The target is the acyl carrier protein of Paraburkholderia.

Target sequence: MADASTVFEFIQNMIVEIKDLEPSEIQQETSIDELGLDSLDYVEIQVGVKREFGVALSPALFEKQIRTLGQLCTYIGTAAATQEA

Starting antibody Fv (numbered sequentially along each chain; H: marks heavy, L: light, and target residues have no prefix): VH: EVQLVESGPALVKPTQTLTLTCSFSGFSLSTSGVMVSWIRQPPGKALEWLALILVLGPDDYITYSSSLKTRLTISKDTSKSQVVLTMTNMDPVDTATYYCARGFRGKVTRLSYFDLWGRGTLVTVSS VL: QPVLTQPPSASGTPGQRVTISCSGSSSDFRNNYVSWYQQVPGTAPKLLIYGNDIRYSGVPDRFSGSKSATSASLAISGLQSEDEADYYCAALLGSFPLPLVFGGGTKLTVL

Predicted starting complex, target first:
């Protein structure tokens, strides 16, 4: 069972490892575009999210729907709950 | 010593399935960050990427050229130190030298590159 | 499908400096790294430059790379006859499925 805080903590830990940031620099409002992630970073996030939560992320989500880490975590939490139903 | 060698048939008839094997030594497909890719080059033409395996911890990420994805399958066999490419429904336009290449993504630098290439194997598709 | 564009040919005389360009979209280039490969006719490609400007081991320092938001350049100073080859830029571009993209290649002639 994945609640919003569990999802955020998982994503935060991944971003900390990718960008060598302090956890306090990573907030719900943090812009994904401003993190400067390369194409392989997005693949690593996709793979990790799929393994941990069973949720498939697509490129369209990052292009149109998801701009902040909070939005990403909400999407993951909602999608994971829907799959279990 | 690190090396890669491509092997497979030199001649394939149209509609047949091509199977190519990349055999290597000196590195492991269990190491996170290792990539193996297949690239082809028609005679006198540019390099064209086909497929890639990226090792990500317990998972692998596999991706294909979008124009060819329905015809391609890539797989690895870590115990045999091999990567295998299959390409279905071969056509004379698929005549090319096929290369496998080992790449690497640095954990600290997050830089990626393909530093080791096989010598290539020419595959001719002709009736 | 992302594209990397190179001029089809370049030339210079021994001792000169020559540059080879590689252009792509700003969305593809801004956060992604470019590599350069040399291919002598009849041989497999060899890595020259990765990470935009880092020379691979054993590559002479007369080879250098640079990158902006929309283009990358390979520069060869002190041009030598052995530099006559095809040169390709490459990058892992796009969000995913993460295609490895090669430019169309540049045939360098040493006059």

All structures and binding effects described here are computed, and none has been measured.

## L:Gly94Asp

The first mutant, L:Gly94Asp, is predicted to bind worse than the starting design, which remains the baseline. L:Gly94 lies in CDR-L3, where its backbone forms a hydrogen bond to Ser39 on a target helix. The mutant cannot be placed on the target with confidence, so the cause must be inferred: a side chain here may crowd the close backbone approach that glycine allows.

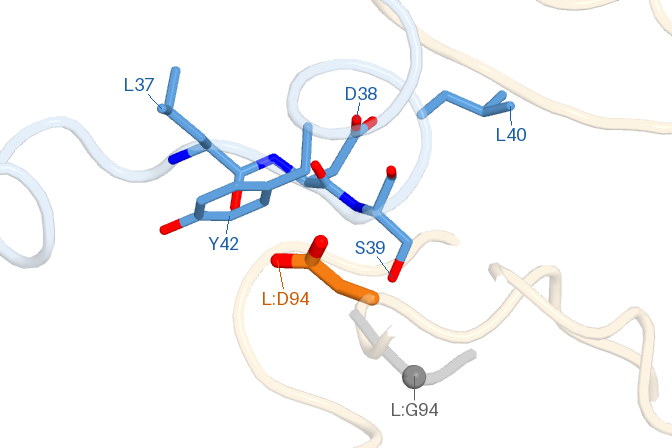
L:Gly94Asp is overlaid on the baseline pose near Asp38, Ser39 and Leu40, with the old side chain in gray, the new one in orange and target residues in blue. Each close-up shows one of several predicted models, with close polar atoms joined by dashes; the text follows the consensus of the predictions, so the two can differ.

## L:Gly94Thr

At the same position, L:Gly94Thr is computed to be strongly unfavorable, and again no reliable pose emerges. Threonine is neutral, so charge alone cannot explain why both replacements fare poorly. More plausibly, the loop needs the small size or backbone freedom of glycine to reach Ser39, and a β-branched residue is especially hard to accommodate.

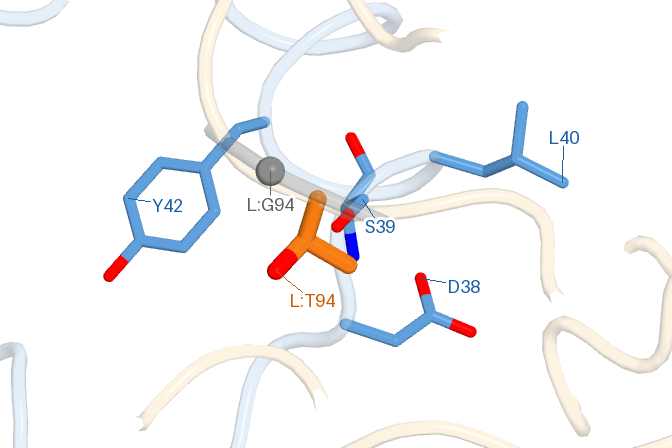
L:Gly94Thr is superimposed on the baseline pose beside Asp38, Ser39, Leu40 and Tyr42.

## H:Arg110Ser

The CDR-H3 substitution H:Arg110Ser is predicted to be damaging. In the baseline, this arginine rests against Ile18 and forms a salt bridge with Asp41. The mutant's binding geometry is uncertain, but a short, uncharged serine would probably supply neither interaction. Arginine is retained.

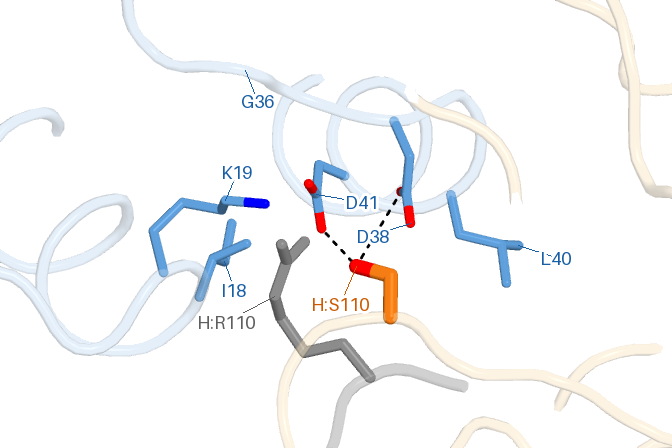
H:Arg110Ser is shown with target residues including Ile18, Asp38 and Asp41.

## L:Leu93Arg/L:Leu98Phe

By the model, L:Leu93Arg/L:Leu98Phe is far less likely to bind than the baseline. Within CDR-L3, L:Leu93 only grazes Ser39, whereas L:Leu98 packs against Ser39, Leu40 and Val43. A rigid phenyl ring may fit that surface poorly, or the new arginine may disturb the loop. With no dependable pose and both changes made together, the loss cannot be assigned to either, and neither is kept.

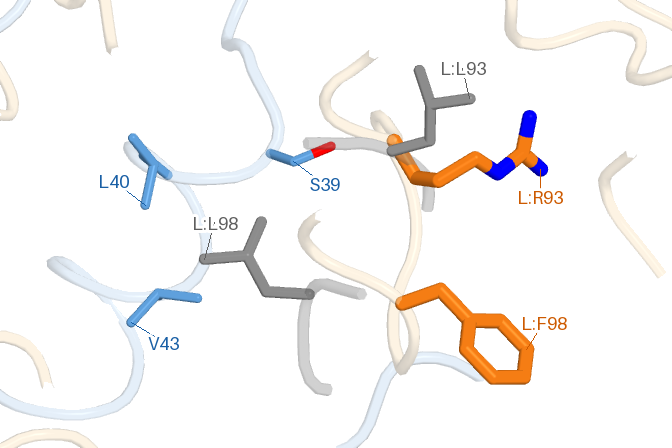
L:Leu93Arg/L:Leu98Phe is laid onto the baseline pose next to Ser39, Leu40 and Val43.

## H:Arg105Ser

H:Arg105Ser is predicted to bind much worse. From CDR-H3, H:Arg105 forms salt bridges with Asp38, Asp41 and Glu44 while also lying against Leu40. Arginine suits such a site because its guanidinium group can engage several carboxylates and its aliphatic stem can cover nonpolar surface. The mutant yields no trustworthy pose, and the likely explanation is that serine leaves this acidic cluster without its main partner.

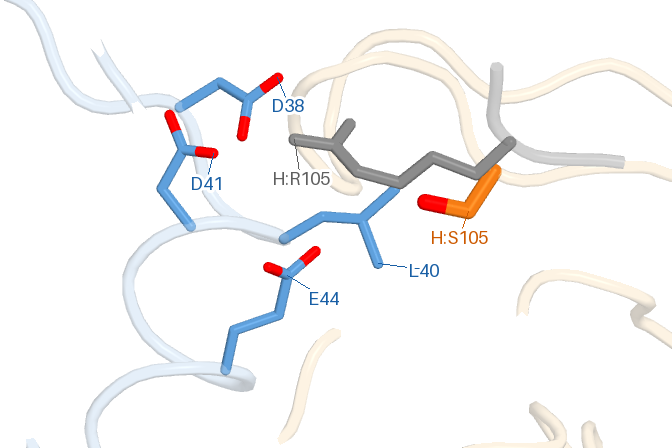
H:Arg105Ser is placed on the baseline pose among Asp38, Leu40, Asp41 and Glu44.

## L:Ser95Ala

Removing a hydroxyl group with L:Ser95Ala is predicted to be advantageous. The original CDR-L3 serine contacts Pro59, whereas the alanine packs against Tyr42, and neighboring L:Phe96 also gains contact with Tyr42. A small nonpolar side chain may help this part of the loop settle against the aromatic ring. The mutant becomes the baseline.

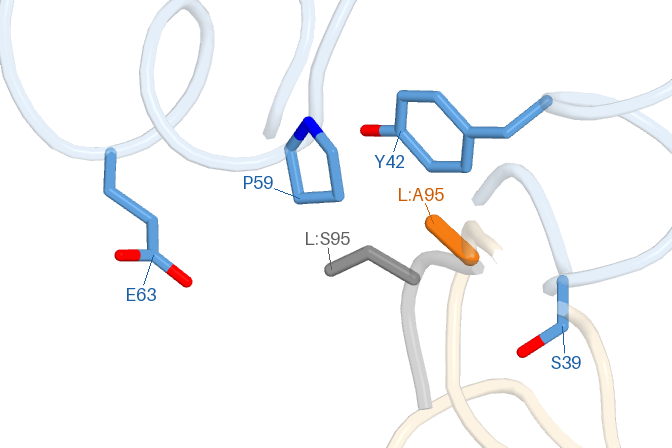
L:Ser95Ala appears with Ser39, Tyr42, Pro59 and Glu63.

## L:Phe96Leu

On the new baseline, L:Phe96Leu is computed to be unfavorable. Phenylalanine spreads across Tyr42, Val43, Gln46, Leu57, Ser58 and Pro59, while leucine reaches only Val43, Gln46 and Pro59. The reduced packing may contribute in this exchange of one hydrophobic residue for another, although one comparison cannot establish that the position requires a ring. The substitution is not carried forward.

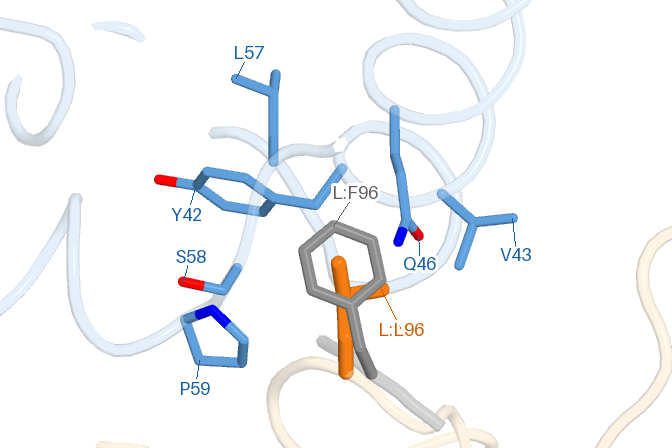
L:Phe96Leu is drawn against Tyr42, Val43, Gln46, Leu57, Ser58 and Pro59.

## H:Arg105Met/L:Arg30His

The pair H:Arg105Met/L:Arg30His is predicted to be severely damaging, and its placement on the target is unresolved. Methionine could in principle preserve the packing of H:Arg105 against Leu40, but it cannot form salt bridges with Asp38, Asp41 or Glu44. L:Arg30, in CDR-L1, has only marginal contact with Asp33. Given the serine result, the lost heavy-chain charge is the more plausible cause, though a light-chain contribution cannot be excluded.

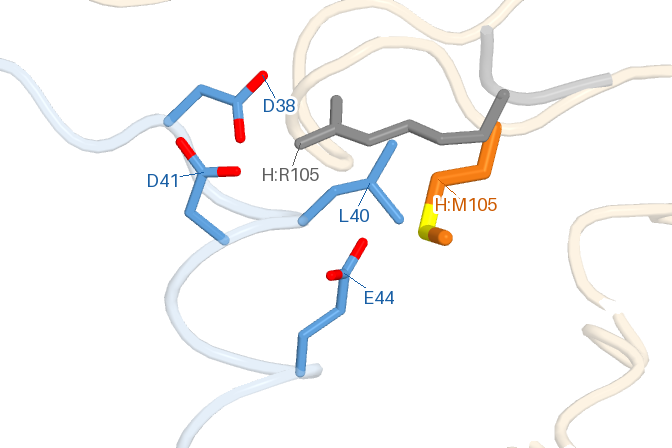
H:Arg105Met is overlaid on the baseline pose with Asp38, Leu40, Asp41 and Glu44.

## H:Arg105Gly/H:Arg110Leu

With H:Arg105Gly/H:Arg110Leu, the model finds binding far less likely and gives no credible pose. In the current baseline, H:Arg110 touches Ile18 and joins H:Arg105 in pairing with Asp41 and Glu44. Neither glycine nor leucine can replace these ionic interactions. The result agrees with the single serine mutants in suggesting that this face of the target favors positive charge from CDR-H3, and both arginines stay.

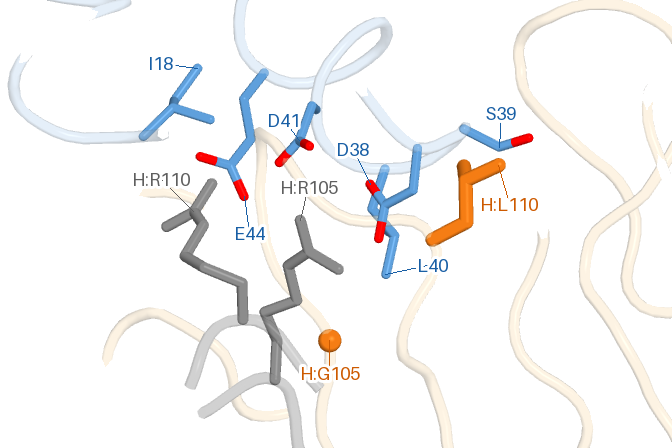
H:Arg105Gly/H:Arg110Leu is superimposed on the baseline pose near Ile18, Asp38, Leu40, Asp41 and Glu44.

## H:Asp59Gln

Worse binding is predicted for H:Asp59Gln in CDR-H2. The aspartate packs against Val47 and Arg51 and forms a salt bridge with the latter. Glutamine keeps only the Val47 contact, and a new contact between L:Asn32 and Asp38 apparently does not compensate. This basic spot on the target seems to prefer an acidic partner, and the baseline is unchanged.

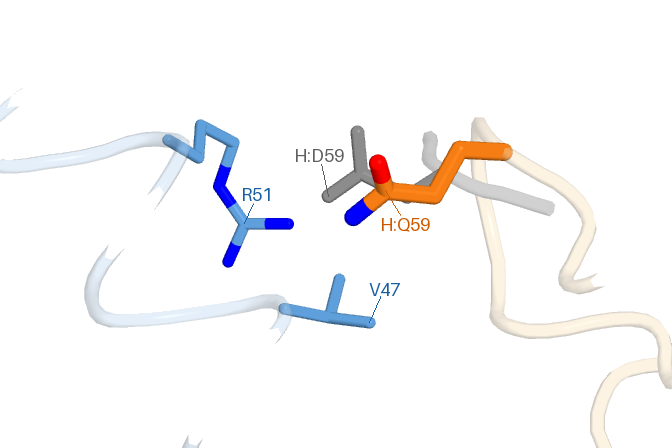
H:Asp59Gln is shown beside Val47 and Arg51.

## H:Leu54Tyr/L:Phe96Asp

The mutant H:Leu54Tyr/L:Phe96Asp is predicted to bind better and becomes the baseline. In CDR-H2, H:Leu54 scarcely reaches Leu40 and Val43, whereas the longer tyrosine packs against Leu40 and forms a hydrogen bond to Glu44. H:Met35 in CDR-H1 also comes into contact with Leu40. Meanwhile, L:Asp96 gives up most of the surface that phenylalanine covers and retains only Pro59.

Tyrosine, with its ring and hydroxyl group, is a good chemical match for a nonpolar side chain next to a carboxylate. That may account for the gain, but this mutant does not separate the two substitutions.

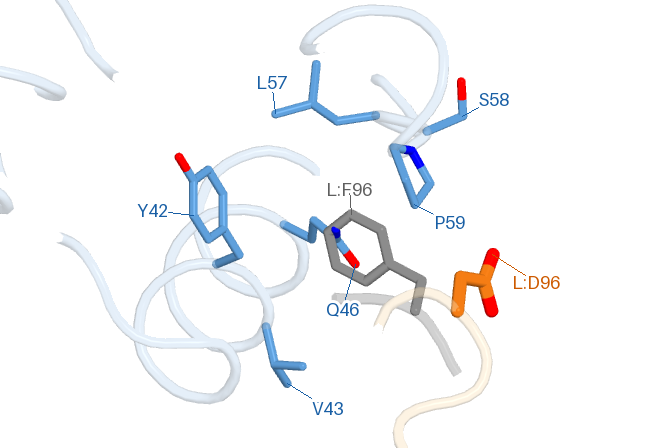
L:Phe96Asp is shown with Tyr42, Val43, Gln46, Leu57, Ser58 and Pro59.

## L:Ile54Lys/L:Asp96Phe

L:Ile54Lys/L:Asp96Phe is predicted to be tolerated, with essentially no change, and is not adopted. Neither L:Ile54 nor its lysine replacement in CDR-L2 makes persistent contact with the target. The restored phenylalanine covers Tyr42, Gln46, Ser58, Pro59 and Phe62, and L:Ala95 regains Tyr42, yet the added packing brings no computed benefit.

Unless the lysine masks an effect, aspartate and phenylalanine serve about equally well here, which points indirectly to H:Tyr54 as the source of the preceding gain. It also means that lost packing is an incomplete explanation for L:Phe96Leu.

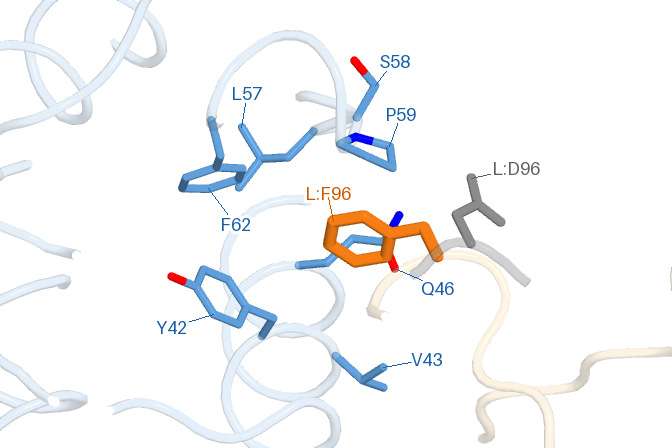
L:Asp96Phe is drawn with target residues including Tyr42, Gln46, Pro59 and Phe62.

## L:Asn32Arg

In CDR-L1, L:Asn32Arg is computed to be highly unfavorable. The asparagine lies against Asp38 and forms hydrogen bonds to both the backbone and the side chain of Ser39. No convincing pose is obtained for the mutant, but arginine is probably too long to reproduce this compact arrangement. Positive charge near an acidic residue does not appear to offset the loss of a well-placed amide, and asparagine is kept.

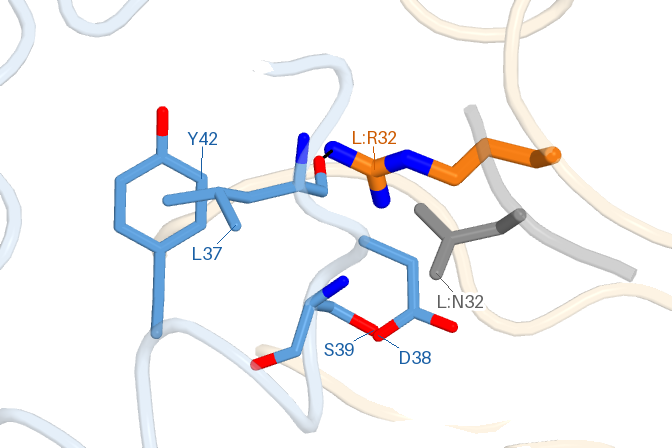
L:Asn32Arg is laid onto the baseline pose near Leu37, Asp38, Ser39 and Tyr42.

## L:Tyr33His/L:Pro99Thr

By the model, L:Tyr33His/L:Pro99Thr is more likely to bind, and both substitutions enter the baseline. The CDR-L1 histidine, like the tyrosine it replaces, merely brushes Asp38. In CDR-L3, neither the proline nor the threonine has a lasting target contact. The contacts therefore do not explain the improvement, although an indirect effect on loop shape or flexibility is possible.

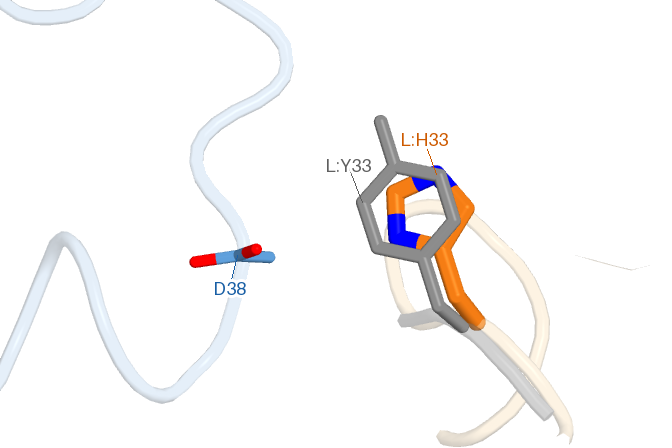
L:Tyr33His appears next to Asp38.

## L:Ile54Lys/L:Asp96Phe on the new baseline

Repeated in this background, L:Ile54Lys/L:Asp96Phe again leaves predicted binding about the same. L:Lys54 still has no stable target contact. Phenylalanine extends the contact from Pro59 alone to Gln46, Leu57, Ser58 and Phe62 as well, and L:Asn32 gains packing against Asp38. Once more, a broader footprint does not translate into a computed advantage, and the baseline keeps L:Ile54 and L:Asp96.

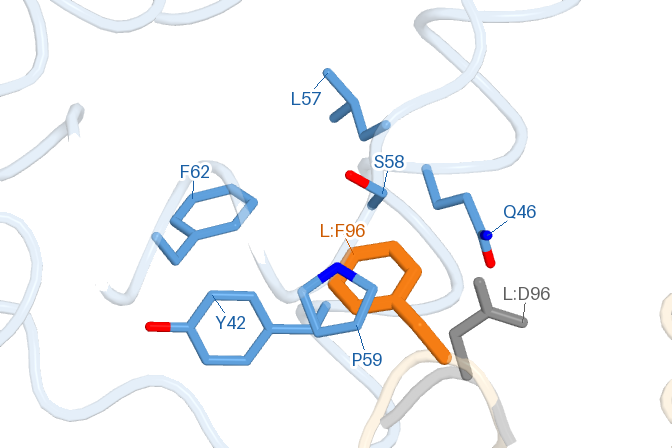
L:Asp96Phe is shown against Tyr42, Gln46, Leu57, Ser58, Pro59 and Phe62.

## L:Leu98Tyr

L:Leu98Tyr is predicted to bind far worse. Leucine contacts Ser39, Leu40 and Val43, while tyrosine keeps Ser39 and Val43 but loses Leu40. The larger, flat side chain presumably cannot fit this surface as leucine does. Because the substitution stands alone, it also lends support to the idea that the aromatic ring contributes to the loss in L:Leu93Arg/L:Leu98Phe.

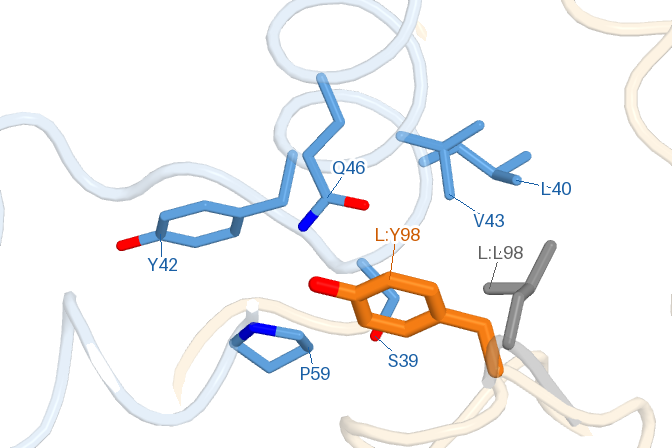
L:Leu98Tyr is drawn with target residues including Ser39, Leu40, Tyr42 and Val43.

## The resulting design

The best design overall is H:Leu54Tyr/L:Tyr33His/L:Ser95Ala/L:Phe96Asp/L:Pro99Thr. It is predicted to bind far better than the starting Fv, and its interface is modelled with moderate confidence.

Final sequence: VH: EVQLVESGPALVKPTQTLTLTCSFSGFSLSTSGVMVSWIRQPPGKALEWLALIYVLGPDDYITYSSSLKTRLTISKDTSKSQVVLTMTNMDPVDTATYYCARGFRGKVTRLSYFDLWGRGTLVTVSS VL: QPVLTQPPSASGTPGQRVTISCSGSSSDFRNNHVSWYQQVPGTAPKLLIYGNDIRYSGVPDRFSGSKSATSASLAISGLQSEDEADYYCAALLGADPLTLVFGGGTKLTVL

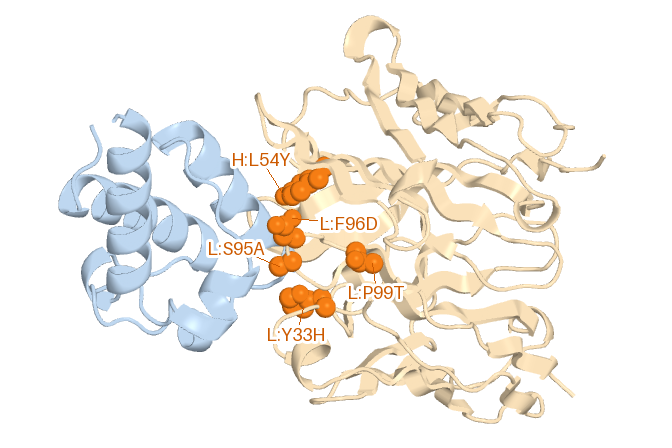
The whole final complex is shown with the target in pale blue, the binder in pale orange and the side chains that differ from the start as orange spheres.

## What the predictions favor

The predictions favor a binder that surrounds Leu40 with well-fitted nonpolar surface and pairs with the charges nearby. Asp38, Asp41 and Glu44 call for long, positive side chains, supplied by H:Arg105 and H:Arg110, while Arg51 is better served by the acidic H:Asp59 than by glutamine. Leu40 is enclosed by H:Met35, H:Tyr54, L:Leu92 and L:Leu98, with the tyrosine, adopted as part of a pair, also bonding to Glu44. H:Tyr61, H:Leu56 and H:Pro58 continue the packing along the helix over Val43, Val47 and Arg51.

Around Ser39, the model prefers compact residues and close hydrogen bonds, provided by L:Gly94 and L:Asn32, with L:Asn31 engaging the backbone of Leu37. L:Ala95 is favored over serine. Opposite Pro59, L:Asp96 and L:Phe96 appear comparable, although leucine fares worse than phenylalanine.

The changes to avoid, according to these predictions, are neutralizing the salt-bridging residues, adding a side chain at L:Gly94, replacing L:Asn32 with a long charged residue, and putting an aromatic ring in place of L:Leu98.